The target is a thioredoxin family protein from Hyalangium.

Target sequence: MSGKPQEVNGEALARAVASSPVPVLVDLWAPWCAPCRAATPVVEAVGKAQAGRLLVLKLNTDEHPQAASALGVRGIPTFVVYAQGREVARRSGLMPRAEMERWVMEAQGGSAGMRT

Starting minibinder: MSKEAKEILKEIKKVLKEIEYYEKKDQGFDFFMFPSRYKHKFKQAADDLLKLDDPEAARLLVKELKKDLKSFKKKFKKIVKEYEKEIKKKR

Predicted starting complex, target first:
Amino acid sequence: MSGKPQEVNGEALARAVASSPVPVLVDLWAPWCAPCRAATPVVEAVGKAQAGRLLVLKLNTDEHPQAASALGVRGIPTFVVYAQGREVARRSGLMPRAEMERWVMEAQGGSAGMRT
Amino acid sequence: MSKEAKEILKEIKKVLKEIEYYEKKDQGFDFFMFPSRYKHKFKQAADDLLKLDDPEAARLLVKELKKDLKSFKKKFKKIVKEYEKEIKKKR
Repeated sequence: MSGKPQEVNGEALARAVASSPVPVLVDLWAPWCAPCRAATPVVEAVGKAQAGRLLVLKLNTDEHPQAASALGVRGIPTFVVYAQGREVARRSGLMPRAEMERWVMEAQGGSAGMRT
Repeated sequence: MSKEAKEILKEIKKVLKEIEYYEKKDQGFDFFMFPSRYKHKFKQAADDLLKLDDPEAARLLVKELKKDLKSFKKKFKKIVKEYEKEIKKKR
């Protein structure tokens, strides 16, 4: 099960983000959205490649409109990366697998250039 | 662009022309409950597909768009049938 996208509501999403020991990738989608459906195998592949290092969640914005609004979703698909309970990256639109893999990895390691 | 992606874009153009045709014919009534939604959806889909330069991502999108076009054609057939029925009532 590690790495497979899990369907969640807003409350489950908030709990997972707060408690996850690994980064969280959230796929905000809806059934009517063709690019969202096209992104599913991409998100699945990213989660499989990072099994045990990344938690992957999906939230259906039609079924959970209040949660989508609270997250500031303006268009779908929208992808959000959380680390240590904080949003660290956000990106909208279908992207190829290699691009999503790079984007998620960069979001996880964004502290590499820490300077004051 | 793949042959399949070009065929889907051509099919989308045909669908948009059909929607526009019936919108013009429905003067004085809003017979198509969701005509602007379907127009927007398919215009957006064509734009999304044209912006993709990765063959694998485009192929995945085409697969989903084929499902959407099939579903639309079934709904559209029902809508046209209901429209023709309403015209008969106005003899």

All structures and outcomes here were predicted by computer, and no binding was measured.

Round 1 tried Lys41Trp + Leu61Val on the binder. Lys41, in helix 3, grazed target Trp32, while Leu61, in helix 4, rested against target Ala34 and Pro35. The variant was predicted to be a far weaker binder than the starting design, which remained the incumbent. It could not be placed reliably on the target. Valine is shorter than leucine and may have fallen short of that nonpolar patch, though the bulky tryptophan could also have contributed.

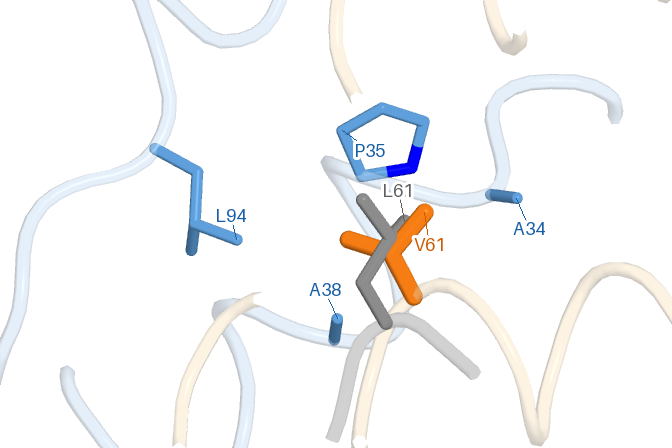
Leu61Val, with the old side chain in gray, the new one in orange, and target Ala34, Pro35, Ala38 and Leu94 in blue. Only one of the repeated predictions is pictured each time, with dashes for its possible hydrogen bonds; the text counts only contacts that most of the models share.

Round 2 evaluated Leu52Ala + Leu61Pro, changing a loop leucine that lay against target Leu94 and the leucine over target Ala34 and Pro35. The result was a much looser binder in the model, with no dependable arrangement of the complex. Proline may have distorted helix 4, and alanine would offer target Leu94 little surface.

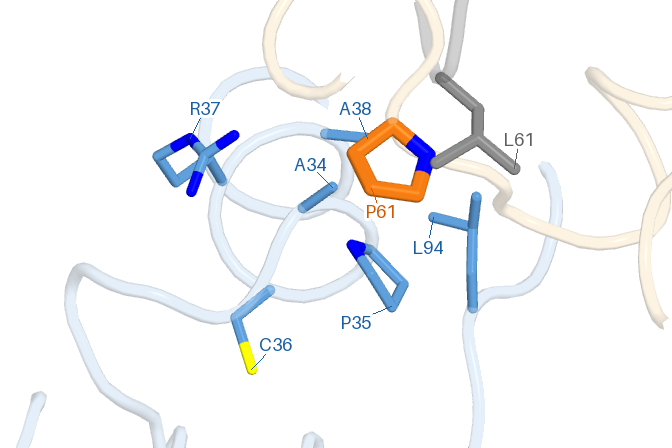
Leu61Pro, superposed on the incumbent's pose, near target Ala34, Pro35 and Ala38.

Round 3 made Leu65Ser + Asp68Glu in helix 4, where Leu65 touched target Ala34 and Asp68 formed a salt bridge with target Arg37. With these edits, the design was expected to bind far worse. Its placement was uncertain. Serine gives up nonpolar surface and glutamate holds the same charge farther out, so either could have been responsible.

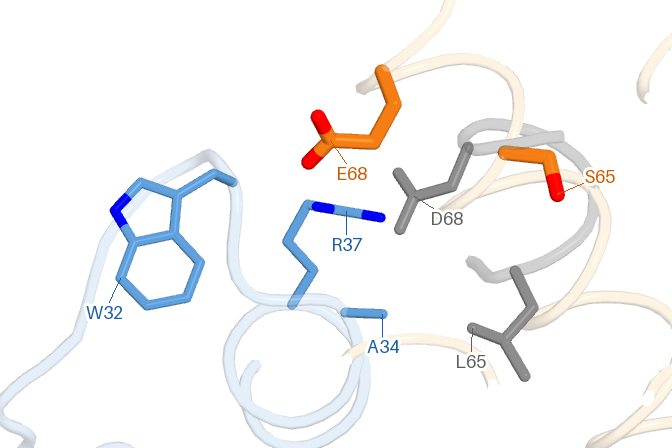
Leu65Ser + Asp68Glu, overlaid on the incumbent's pose, with target Trp32, Ala34 and Arg37.

Round 4 introduced Glu56Asn + Leu60Ala, also in helix 4. Glu56 only brushed target Arg97, whereas Leu60 sat against target Ala38 and Pro41. The predicted complex was far weaker and had no well-defined geometry. Trimming the leucine seems the likelier cause, given how little Glu56 touched.

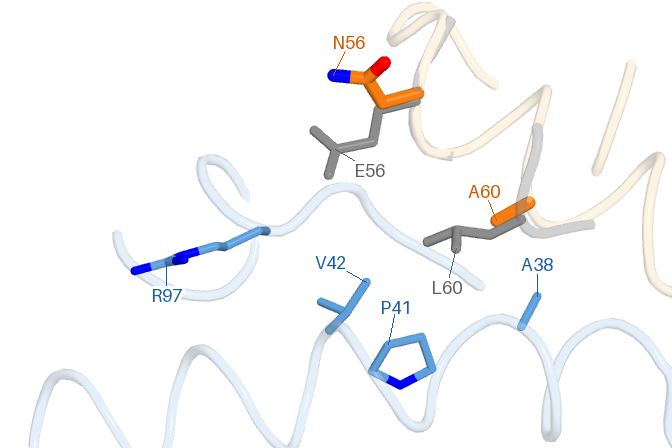
Glu56Asn + Leu60Ala beside target Ala38, Pro41, Val42 and Arg97.

Round 5 combined Glu56Tyr + Ala57Ser, replacing the glutamate near target Arg97 and the helix 4 alanine that met target Pro96. With this pair included, the binder was predicted to underperform the incumbent. Tyr56 found no lasting partner, and Ser57 only skimmed target Leu94, Met95 and Pro96. A small polar side chain probably suited that greasy loop poorly, although it was not tested alone.

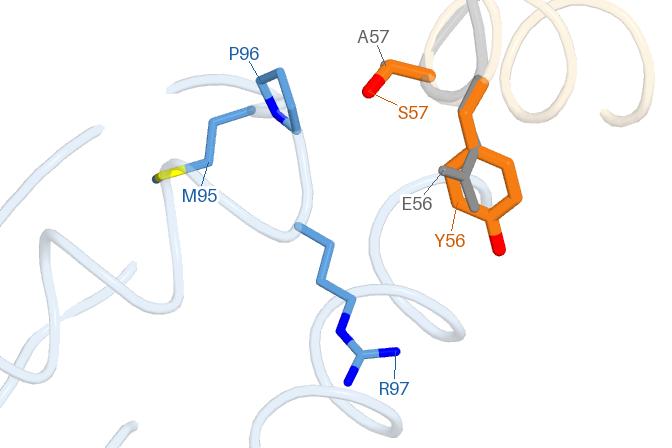
Glu56Tyr + Ala57Ser with target Met95, Pro96 and Arg97.

Round 6 tried Leu60Ile + Leu65Tyr. The first leucine had covered target Ala38 and Pro41, and the second target Ala34. This variant was computed to be a much weaker binder, with no trustworthy bound position. Both replacements keep plenty of nonpolar surface, which suggests a problem of shape: isoleucine branches next to the backbone, and tyrosine brings a rigid ring.

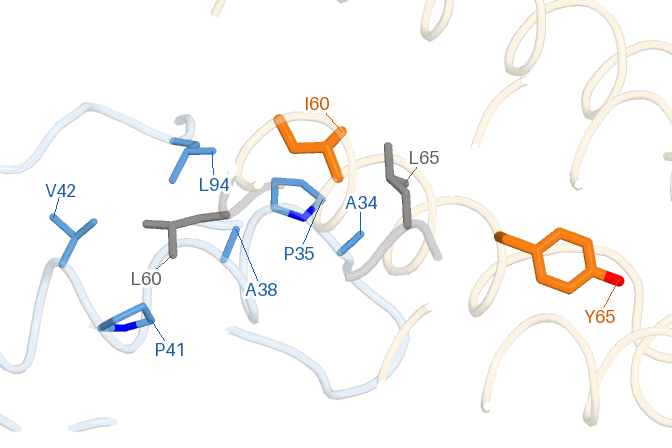
Leu60Ile + Leu65Tyr, set onto the incumbent's pose, near target Ala34, Ala38 and Pro41.

Round 7 evaluated Leu60Lys + Glu64Ala. One helical turn from Leu60 and its contact with target Ala38 and Pro41, Glu64 lay against target Ala34, Arg37 and Ala38. It also held that arginine through a salt bridge and a backbone hydrogen bond. Predicted binding was far looser, and no reliable contacts emerged. Alanine cannot form the salt bridge and lysine brings charge to a nonpolar patch, so both may have hurt.

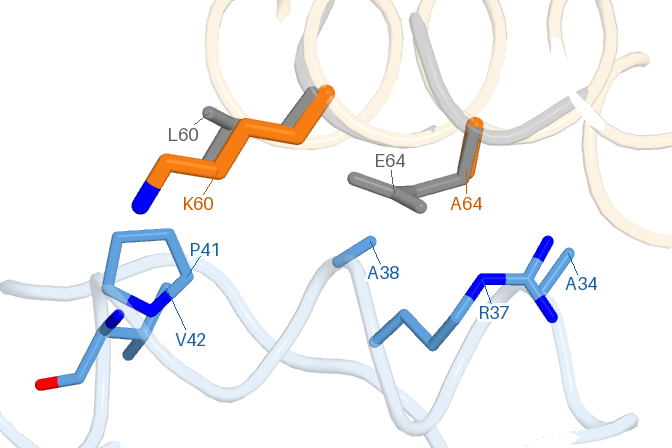
Leu60Lys + Glu64Ala, superposed on the incumbent's pose, with target Ala34, Arg37, Ala38 and Pro41.

Round 8 made Leu60Gln alone, at the position facing target Ala38 and Pro41. The design was expected to bind far worse, and its position on the target was unresolved. Glutamine is close to leucine in size but ends in a polar amide, so this spot probably depended on hydrophobic contact.

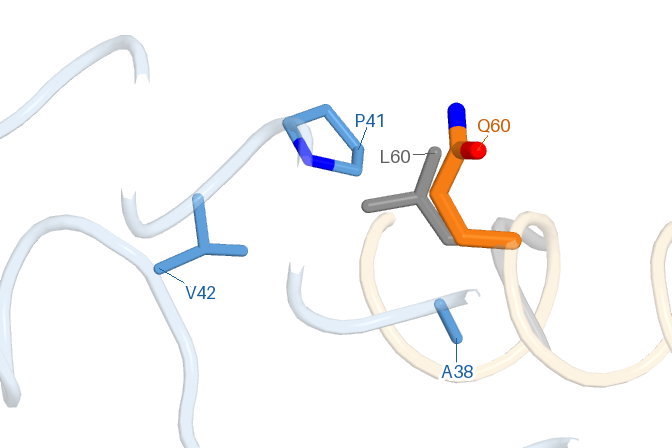
Leu60Gln next to target Ala38, Pro41 and Val42.

Round 9 introduced Asp48Asn + Asp68Glu. Asp48, in helix 3, lightly touched target Pro35, and Asp68 paired with target Arg37. The modelled complex was much weaker, with no dependable structure to explain why. Asp68Glu also appeared in round 3, hinting that the reach of this acid mattered, but it was never isolated.

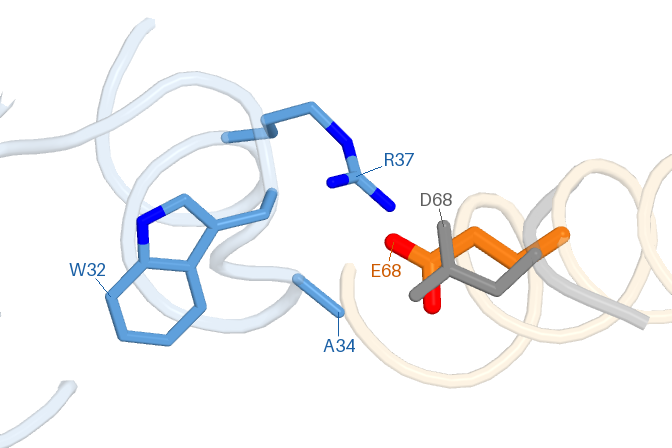
Asp68Glu, overlaid on the incumbent's pose, beside target Trp32, Ala34 and Arg37.

Round 10 tested Leu61Met, changing only the leucine on target Ala34 and Pro35. With methionine there, the binder was predicted to fall far behind the incumbent, and it took up no clear position. Methionine is also hydrophobic, but it is unbranched and more flexible, so leucine's particular shape probably mattered.

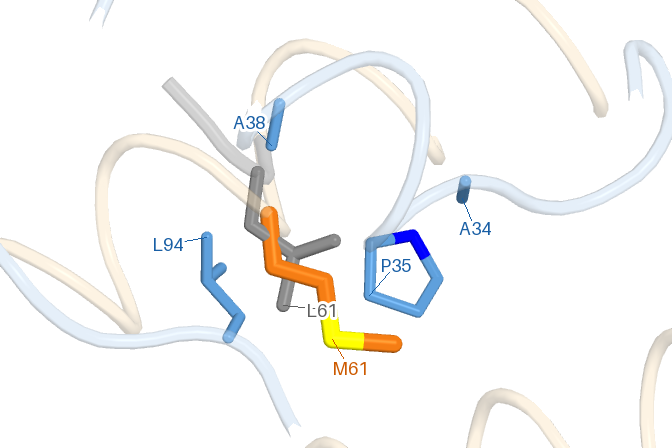
Leu61Met among target Ala34, Pro35, Ala38 and Leu94.

Round 11 tried Leu61Val by itself, at the same contact with target Ala34 and Pro35. It was a far weaker binder in the prediction, with no reliable placement. The valine was thus enough to cause a loss like that of round 1, plausibly through its shorter reach and lower preference for helices.

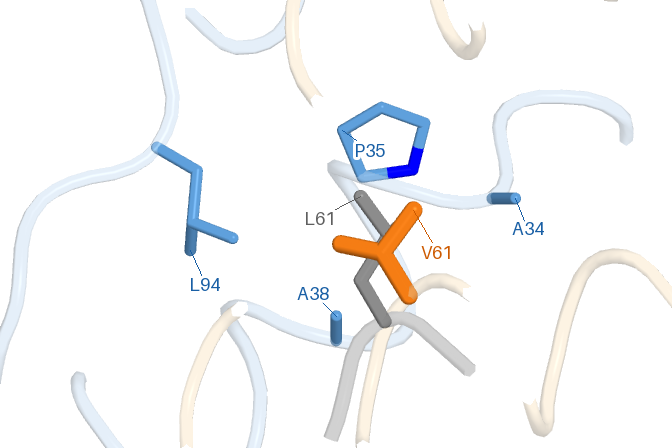
Leu61Val with target Ala34, Pro35, Ala38 and Leu94.

Round 12 evaluated Leu60Asp + Leu61Ile, replacing the neighbouring leucines that together spanned target Ala34, Pro35, Ala38 and Pro41. The computed result was a much looser binder whose interface could not be defined. Burying aspartate against nonpolar residues is usually costly, and isoleucine's different branching may have added to the loss.

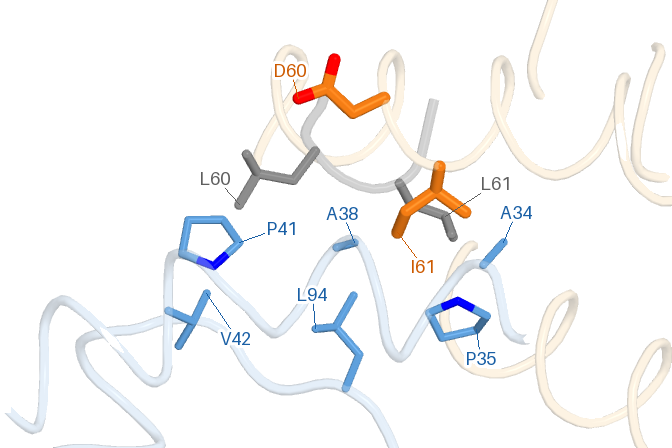
Leu60Asp + Leu61Ile near target Ala34, Pro35, Ala38 and Pro41.

Round 13 made Ala57Leu, at the helix 4 position that touched target Pro96. With this edit, the design was expected to bind better, and it became the incumbent. Leu57 kept target Pro96 and also reached target Leu94 and Met95. The larger side chain probably filled space along this hydrophobic loop that neither alanine nor serine could.

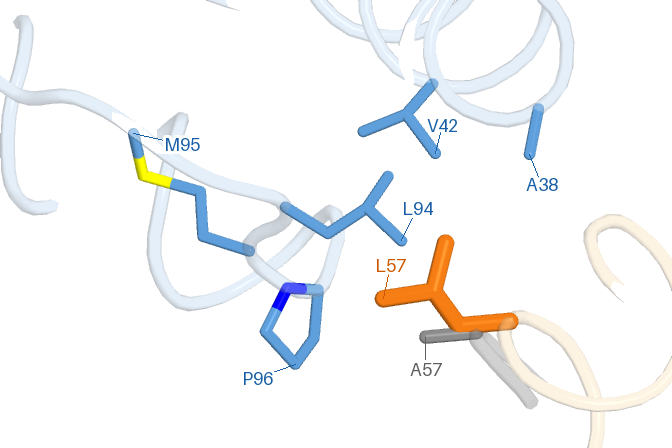
Ala57Leu beside target Leu94, Met95 and Pro96.

Round 14 introduced Leu61Ile + Glu64Tyr into the new incumbent. Here Leu61 contacted target Ala34, Pro35 and Ala38, and Glu64 still had its salt bridge and hydrogen bond to target Arg37. The predicted complex was far weaker, and its arrangement was uncertain. Losing the negative charge and reshaping position 61 are both plausible causes.

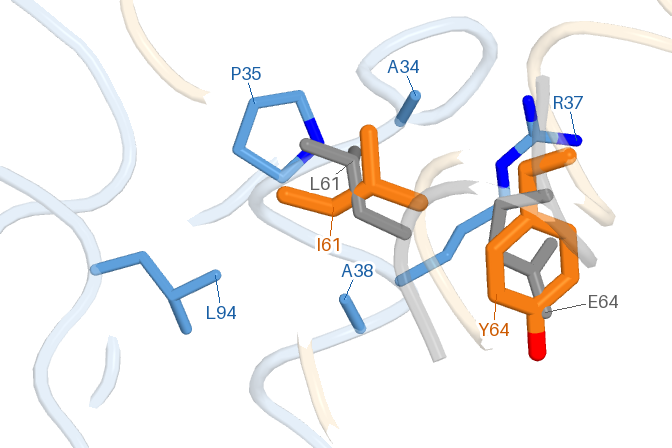
Leu61Ile + Glu64Tyr with target Ala34, Pro35, Arg37 and Ala38.

Round 15 combined Asp54Phe + Leu57Trp. The loop residue Asp54 leaned on target Pro96, while Leu57 lay along target Leu94, Met95 and Pro96. Carrying both aromatics, the binder was predicted to trail the incumbent by a wide margin, with no credible bound position. The space that accepted leucine may have been too small for tryptophan, or phenylalanine may have disturbed the binder's loop.

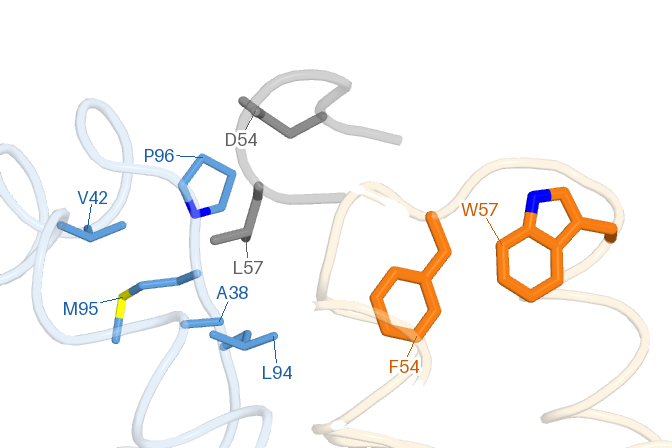
Asp54Phe + Leu57Trp, set onto the incumbent's pose, near target Leu94, Met95 and Pro96.

Round 16 tried Lys41Gly + Leu65Ile. In the incumbent, Lys41 hydrogen-bonded to the backbone of target Trp32, and Leu65 rested on target Ala34. The variant was predicted to be a stronger binder, and both edits were carried forward with Leu57.

Gly41 and Ile65 only grazed those partners, and the gains appeared elsewhere. Binder Arg37 and His40 settled against target Trp32, and binder Arg37 formed a salt bridge with target Asp62. Meanwhile, Leu52 lost its contact with target Leu94, Leu57 with target Met95, and Glu64 with target Ala38. Removing the lysine side chain may have let helix 3 close in on the tryptophan, but neither edit can be credited separately.

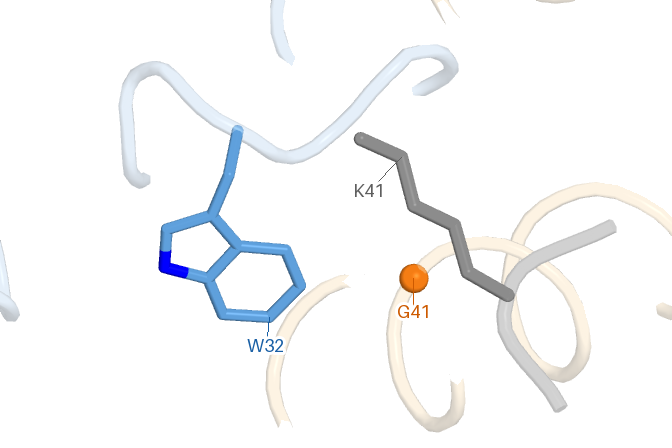
Lys41Gly next to target Trp32.

Round 17 evaluated Gln44His, at a helix 3 glutamine that hydrogen-bonded to the backbone of target Ile76. The model gave a looser binder than the incumbent. His44 lacked that bond and only brushed target Pro35 and Ile76. Binder His40 also came away from target Trp32, although Asp48 gained a hydrogen bond to the backbone of target Leu94. The rigid ring probably could not put a polar group where glutamine's flexible amide had been.

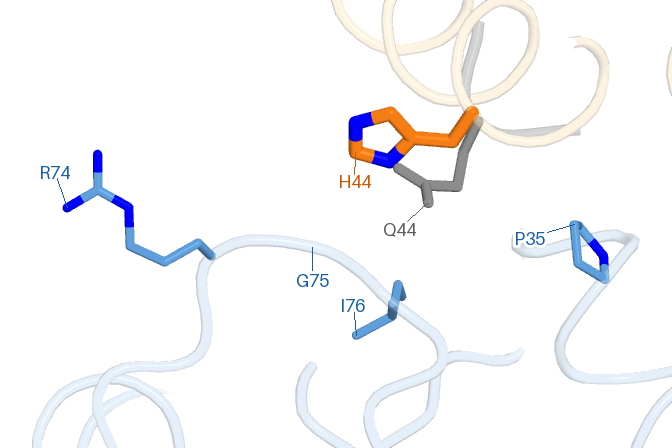
Gln44His with target Pro35, Arg74, Gly75 and Ile76.

Round 18 made Glu18Ile + Asp48Val. Glu18, in helix 1, had no persistent contact with the target, while Asp48 by now lay against target Pro35, Gly93 and Leu94. With these edits, the design was expected to bind better, and it became the incumbent.

Ile18 stayed out of the interface, and Val48 sat on target Pro35. Gln44 gained contact with that proline, Leu52 regained target Leu94, and Leu57 regained target Met95. In exchange, Ala45 left target Pro35, Leu52 left target Pro96, and Leu57 left target Val42. Removing a charge from nonpolar surroundings is the more direct explanation, though an effect of Ile18 on the fold cannot be excluded.

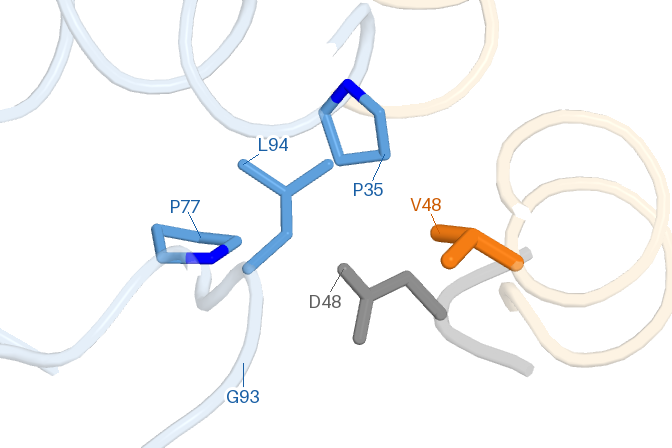
Asp48Val among target Pro35, Pro77, Gly93 and Leu94.

Round 19 introduced Gln44His + Leu69Arg. Gln44 touched target Pro35 and bonded to the backbone of target Ile76, whereas Leu69, in helix 4, had no regular partner on the target. The predicted complex was far weaker and could not be reliably assembled. Histidine had already hurt on its own, and arginine may have added to the damage by upsetting the binder's internal packing.

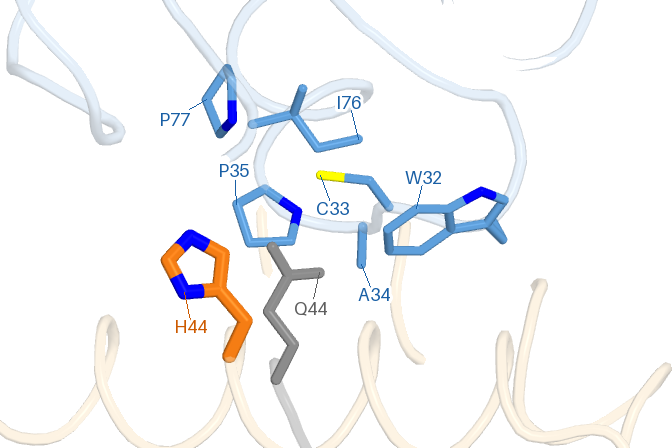
Gln44His near target Trp32, Pro35, Ile76 and Pro77.

The best design overall came from round 18 and carried Glu18Ile + Lys41Gly + Asp48Val + Ala57Leu + Leu65Ile. It was predicted to bind far better than the starting design, and its interface was modelled with confidence.

Final sequence: MSKEAKEILKEIKKVLKIIEYYEKKDQGFDFFMFPSRYKHGFKQAADVLLKLDDPELARLLVKEIKKDLKSFKKKFKKIVKEYEKEIKKKR

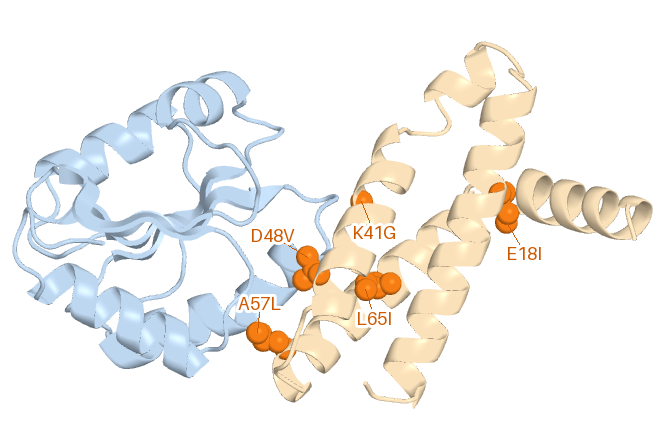
The final complex, with the target in pale blue, the binder in pale orange, and side chains that differ from the start as orange spheres.

For this target, the predictions favored closely fitted aliphatic side chains. Binder Leu60 and Leu61 covered the helical patch of target Ala34, Pro35, Ala38 and Pro41, and every variant that changed either fared far worse, even Leu61Met alone. Leu57 and Leu52, with Asp54 alongside, covered the target loop from Leu94 to Pro96. Val48 on target Pro35 fit the same theme, though it arrived in a paired edit.

Around those contacts, the favored design kept Gln44 for the backbone of target Ile76, and the acids Glu64 and Asp68 for target Arg37. With glycine nearby at position 41, binder Arg37 and His40 lay against target Trp32, and that arginine also paired with target Asp62.

The predictions argued most directly against a polar residue at binder position 60, a reshaped side chain at 61, and histidine at 44. Paired edits suggest, less firmly, also avoiding aromatics at 54 and 57, serine or tyrosine at 65, loss of the charge at 64, and a longer acid at 68.